Q: What surface of the target does the binder cover?

A: The target is a YbhB/YbcL family Raf kinase inhibitor-like protein from Betaproteobacteria, and the covered surface is mostly loops. It runs from Pro128 and Ile129, past Tyr41, Pro74 and the strand residue Trp79, across Leu114 to Gly119, and on to Tyr153 and the helix holding Glu158. All structures and outcomes here come from computation, not from experiment.

Q: The target sequence is: MKRLLAMFAFLPALAWADFTLTSPDAPAESTLSDKQVYIGYGCNGGNTSPALKWQGAPAGTQSYAVVVHDPDAPVEGGWYHWIVYDIPASVTTLATGAGVSTGAKVPKGAVQGLTSFGGKGYGGACPPIGHGRHRYNFVLYALKVKQLKLDEYATPAEQEKAIQAASLDQAKFTAYYQR

The starting binder, a 70-residue minibinder, is: SDEARRYARAARLQEFAYRLAKDGNKDGADELFESVDRFFNTDDPDPEKHDKYFEKIEAMAERAEEKQRR

This is the structural model for those sequences.
Amino acid sequence: MKRLLAMFAFLPALAWADFTLTSPDAPAESTLSDKQVYIGYGCNGGNTSPALKWQGAPAGTQSYAVVVHDPDAPVEGGWYHWIVYDIPASVTTLATGAGVSTGAKVPKGAVQGLTSFGGKGYGGACPPIGHGRHRYNFVLYALKVKQLKLDEYATPAEQEKAIQAASLDQAKFTAYYQR
Amino acid sequence: SDEARRYARAARLQEFAYRLAKDGNKDGADELFESVDRFFNTDDPDPEKHDKYFEKIEAMAERAEEKQRR
């Protein structure tokens, strides 16, 4: 009479899916394609943000933020390639090329913050020649607020600090590039 | 390497621009951001021209900072 114990195995719905982030354009642990490489600093890539898809955000998520950061750049604090916040809680994807500098392709309500390039929008990979392989960390934060109140000129580090302070959870992957 | 040094110079100039903006000189900050961006969108491979252009941007940042202190 142990058939009732087998019915406990029918509770996979009690095992919540992990908060995950993926990209069809930039698979985890892959080398970034030329489409994701910068135009400038001696690079001549496509400067196109990869598509991002996520699922499994925790209960209480009111918005999302994306931060793309190279910790291996030869400057203190690394190099921030893309910052987007106030992404509505109903959004679970960003399309390929969402990171255009005009902001025309991010979800309504979302804000692109200043990056280490001194402008808004996705700036692609362009590590110094001979510096070795750089990590490009794509981090998605699930936030407990609908909107962040950030100064227009908040530095990338200040923006990420505010994002992290409002974060309930994060999902991430790393891709690589070198020249 | 020269490329790593140029990365570090760009980061320093952008920190100046952030400081100018926070101190109320938004026009100086925007001009500095645009100058750094124009430099990094050139395809000129000549290291000496790169260094001369950075020197011009750094001089502009120093003049803007001096005006801010006044």

Each step mutates the parent sequence, meaning the best design so far. What do Y18R and A21I do in the binder's first helix?

A: The variant underperforms in silico and is dropped. Binder Tyr18 lies against target Leu114 and the Tyr153 to Pro156 stretch, with Ala21 on Tyr153. The mutant has no reliable predicted pose. A charge replacing the ring, or a branched residue replacing alanine, may disturb this patch.

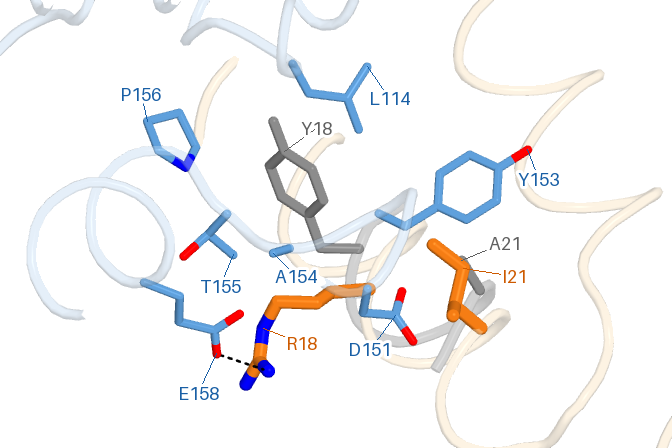
Y18R and A21I near target Leu114, Tyr153 and Pro156, with old side chains gray, new ones orange and target residues blue. Each close-up shows one of several predicted models, with close polar atoms joined by dashes; some don't hold up in repeat predictions, and the text doesn't count them.

Q: What about A4V with Q14N?

A: This pair outperforms in silico and becomes the parent sequence. Binder Val4 keeps alanine's contact with target Pro74 and also reaches Pro128, plausibly a good nonpolar match. The shorter Asn14 still hydrogen bonds to the backbone of target Ser116 but gives up Phe117. Neither mutation can be credited alone.

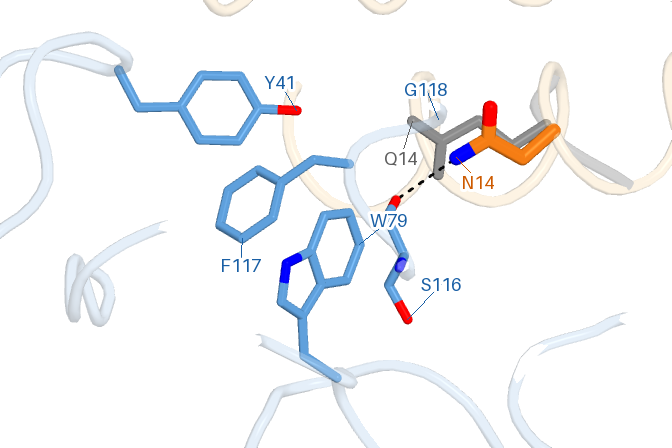
Q14N beside target Ser116 and Phe117.

Q: And E3K with D37E?

A: By the model, it is less likely to bind, so the parent sequence stays. Binder Glu3 packs against target Pro128 and Ile129, bonds to the Ile129 backbone and forms a salt bridge with Arg179. Lys3 trades these for a backbone hydrogen bond to target Tyr41 and puts a positive charge near Arg179, probably a repulsive arrangement. Position 37, in the second helix, only grazes the target either way.

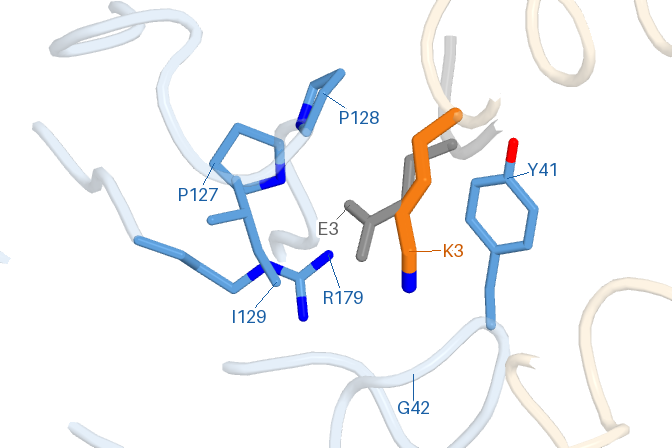
E3K near target Pro128, Ile129 and Arg179.

Q: How do Y18F and D30N fare?

A: They tie with the parent sequence in silico and are not kept. Binder Phe18 covers target Tyr153, Thr155 and Pro156 as tyrosine does, adding Leu114 and Ala154, while binder Tyr7 loses target Tyr41. Asn30 retains aspartate's hydrogen bond to target Tyr153. Neither the hydroxyl at 18 nor the charge at 30 seems essential.

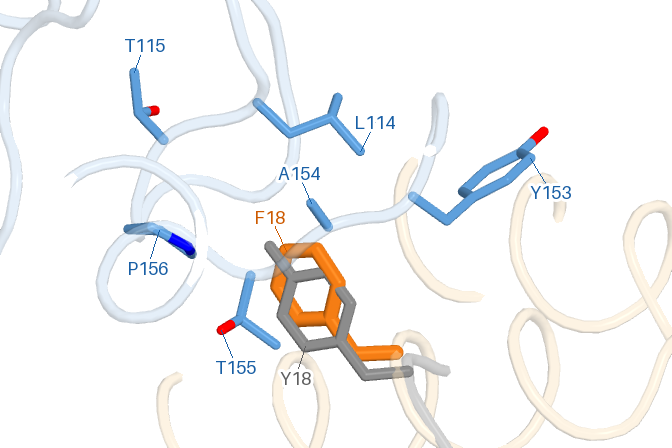
Y18F by target Leu114, Tyr153 and Pro156.

Q: What happens with V4G and R6Y?

A: The model finds it about as likely to bind, and nothing carries forward. Binder Gly4 nearly lets go of target Pro74 and Pro128, while Tyr6 rests on target Tyr41, which arginine only brushes. The loss and gain may cancel.

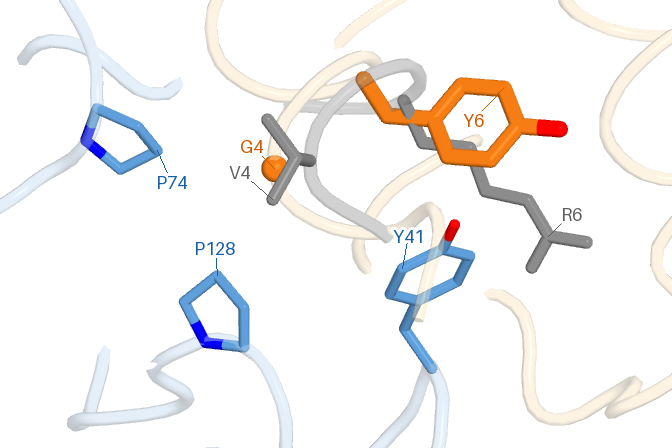
V4G and R6Y with target Tyr41, Pro74 and Pro128.

Q: And Y18H with F39M?

A: This variant is more likely to bind, by the model, and both mutations stay. Binder His18 keeps target Thr155, leaves Pro156 and hydrogen bonds to the Tyr153 backbone. Met39 hardly reaches target Tyr41, which phenylalanine packs against. Meanwhile binder Ala10, Ala29 and Val36 gain target Trp79, Tyr153 and Phe117, respectively, so the benefit may lie in how both helices settle.

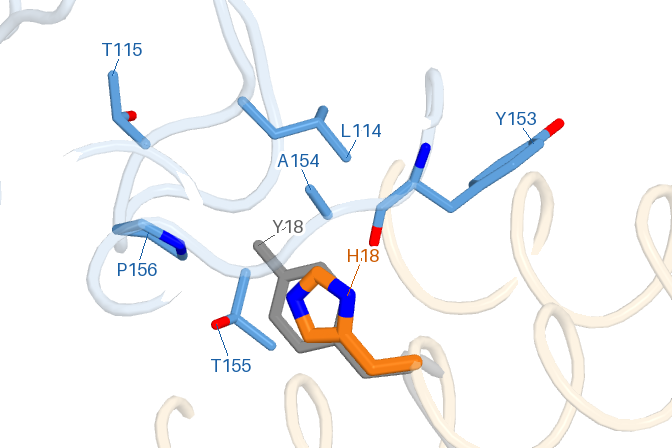
Y18H near target Tyr153, Thr155 and Pro156.

Q: What comes of A8Q and D37Q?

A: Together they outperform in silico, giving a new parent sequence. Binder Gln8 packs against target Val75, which alanine scarcely reaches. Gln37 keeps the main-chain hydrogen bond to target Phe117, adds one to the Gly118 backbone and lies along Gly118 and Gly119. A long, neutral amide plausibly suits that exposed backbone, though either mutation could be responsible.

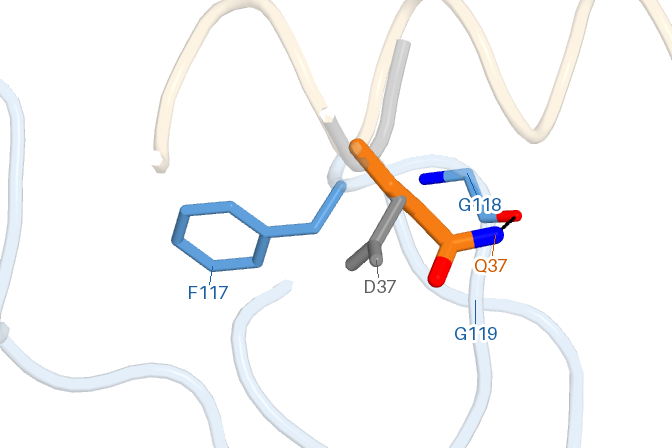
D37Q alongside target Phe117, Gly118 and Gly119.

Q: How about H18A with K26Q?

A: The result is level in silico, so the parent sequence stands. Binder Ala18 loses the hydrogen bond to target Tyr153 and most contact with Thr155, while Gln26 leans on Tyr153 as lysine does. The histidine's bond therefore looks dispensable.

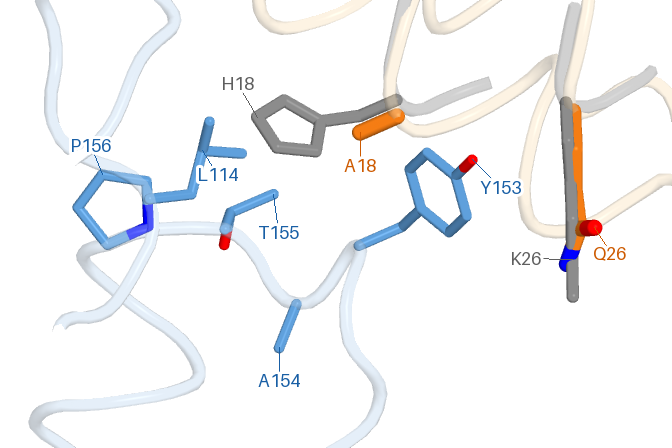
H18A and K26Q near target Tyr153 and Thr155.

Q: What do Y7F, A10E, A29G and F33I do together?

A: The design is far less likely to bind, by the model, and is discarded. In the parent sequence, binder Tyr7 sits among target Ala73, Pro74, Trp79 and Pro128 and bonds to the Cys126 backbone. Ala10 touches target Trp79, Ala29 touches Tyr153, and Phe33 spans Leu114, Gly118 and Tyr153. No trustworthy pose emerges for the mutant. Glutamate may be too large and charged beside tryptophan, glycine may loosen the helix, and isoleucine may pack poorly, but the causes cannot be separated.

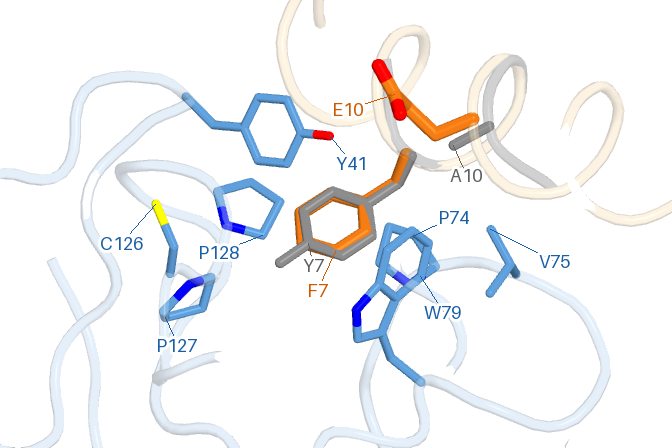
Y7F and A10E near target Pro74, Trp79, Cys126 and Pro128.

Q: And A21M with A29P?

A: It underperforms in silico and is set aside. Both binder alanines touch target Tyr153. Met21 still does, but Pro29 makes no lasting contact. Proline lacks the backbone NH a helix needs, making it the likelier cause, although methionine's bulk may contribute.

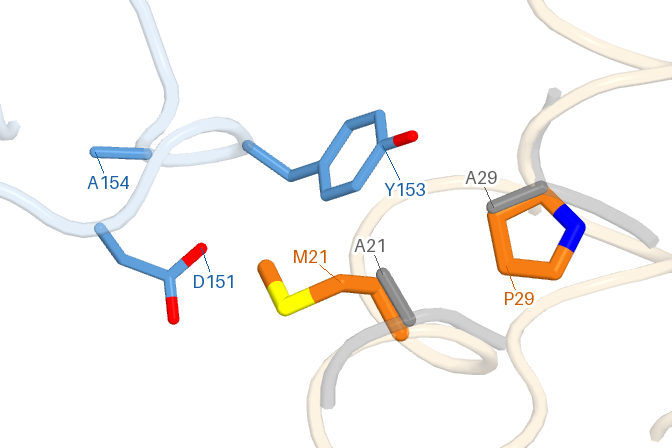
A21M and A29P around target Tyr153.

Q: What is the outcome of V4D and F33Y?

A: The model rates it no more or less likely to bind, and neither mutation is retained. Binder Asp4 keeps target Pro74 and exchanges Pro128 for a hydrogen bond to His131. Tyr33 matches phenylalanine's contacts, so a hydroxyl appears to fit. Binder His18 also gains a hydrogen bond to target Glu158.

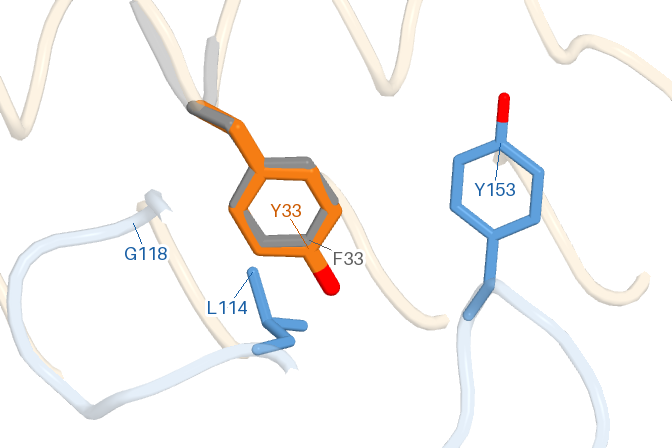
F33Y against target Leu114, Gly118 and Tyr153.

Q: And K26E with V36E?

A: In silico it performs about the same, leaving the parent sequence in place. Binder Glu26 still lies on target Tyr153, suggesting that charge matters little there. Glu36 keeps target Phe117 and replaces packing on Gly118 with a bond to its backbone. Binder Asn14 and Gln37 lose their bonds to target Ser116 and Phe117, perhaps offsetting that gain.

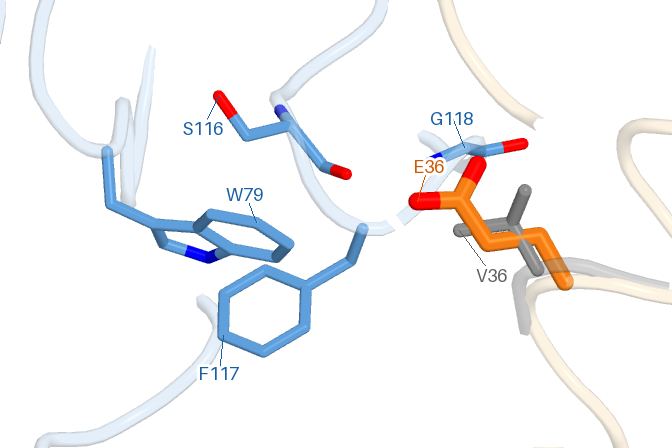
V36E next to target Phe117 and Gly118.

Q: What about E3W and F33Q?

A: These hold even in silico and are not adopted. Binder Trp3 gives up the Arg179 salt bridge and Ile129 hydrogen bond but covers target Tyr41, Gly42, Pro128 and Ile129. Gln33 keeps target Leu114 and Tyr153 while losing Gly118. Apparently neither the salt bridge nor a ring at 33 is required.

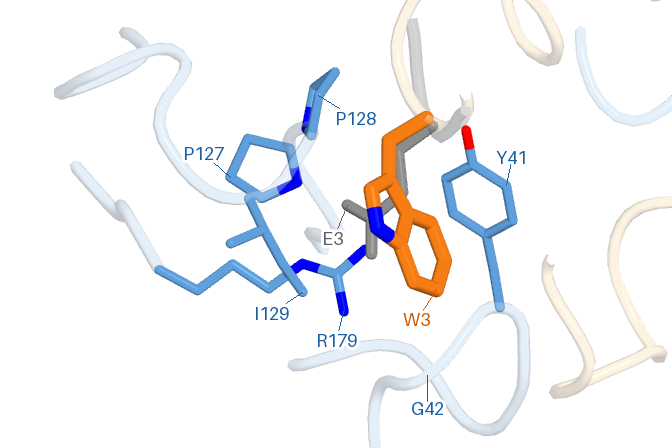
E3W among target Tyr41, Pro128, Ile129 and Arg179.

Q: How does the set E3Q, Y7F, F16I and D23V do?

A: By the model, it is more likely to bind, and all four enter the parent sequence. Binder Gln3 keeps glutamate's packing and its bond to the target Ile129 backbone, without the salt bridge. Phe7 stays on target Pro74, Trp79 and Pro128 but loses Ala73 and the Cys126 bond. Positions 16 and 23 have no stable target contact before or after. The contacts do not explain the gain, but they do suggest that Y7F alone is not behind the earlier loss of the pose.

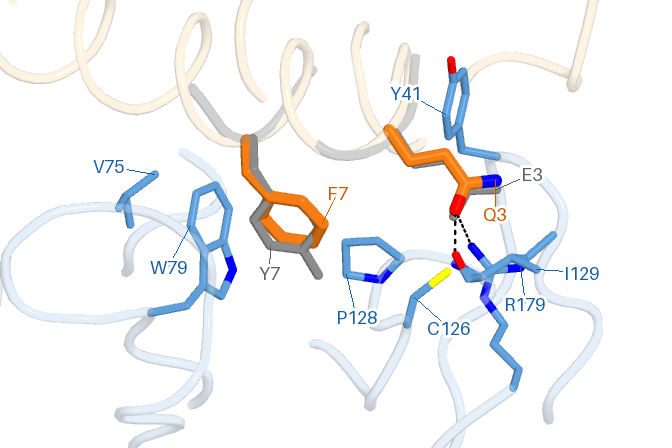
Y7F and E3Q near target Trp79, Cys126, Pro128 and Ile129.

Q: And F7V, Q8Y, K26V and D44S?

A: This combination underperforms in silico and is dropped. Binder Val7 touches target Tyr41, Pro74, Val75 and Trp79 but no longer Pro128. Tyr8 preserves glutamine's bond to the target Pro74 backbone, Val26 stays on Tyr153, and loop residue Ser44 loses a faint contact with Gly42. Binder Gln3, Val4 and Thr42 also lose contacts with target Ile129, Pro74 and Tyr41, respectively. Removing the ring at 7 may unseat this end, though that mutation is not isolated.

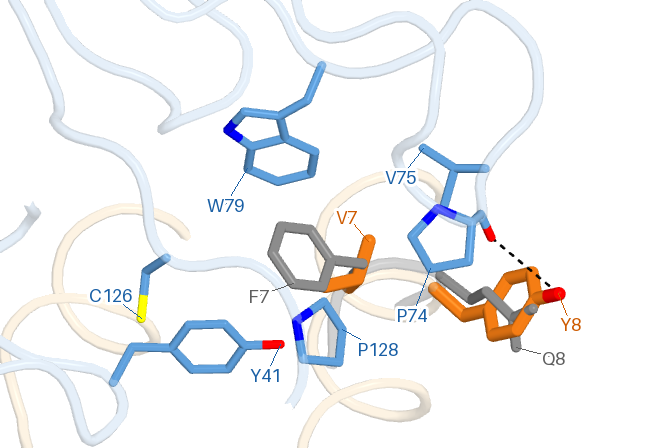
F7V and Q8Y near target Pro74, Val75, Trp79 and Pro128.

Q: Which design is best overall?

A: The one carrying E3Q, A4V, Y7F, A8Q, Q14N, F16I, Y18H, D23V, D37Q and F39M. It far outperforms the start in silico, with a confidently predicted interface.

Its sequence is: SDQVRRFQRAARLNEIAHRLAKVGNKDGADELFESVQRMFNTDDPDPEKHDKYFEKIEAMAERAEEKQRR

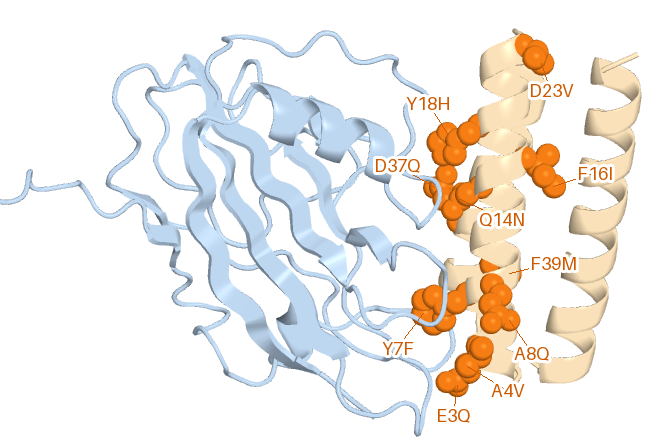
The final complex, with the target pale blue, the binder pale orange and side chains that differ from the start as orange spheres.

Q: What does this target want from a binder?

A: The predictions favor an aromatic ring at binder position 7, among target Pro74, Trp79 and Pro128, with glutamine at 3 and valine at 4 nearby. They favor neutral amides at binder 8, 14 and 37, bonding to the target backbone at Pro74, Ser116 and Gly118. Binder Val36 and Phe40 cover target Phe117.

Around target Tyr153, they favor alanine at binder 21 and 29, aspartate or asparagine at 30, and phenylalanine, tyrosine or glutamine at 33. Positions 18 and 26 accept varied side chains, with histidine and lysine in the best design.

They disfavor a positive charge at binder 3 near target Arg179, proline or glycine at 29, glutamate at 10, arginine at 18, bulk at 21 and valine at 7. Each appears only alongside other mutations, so these cautions remain inferences.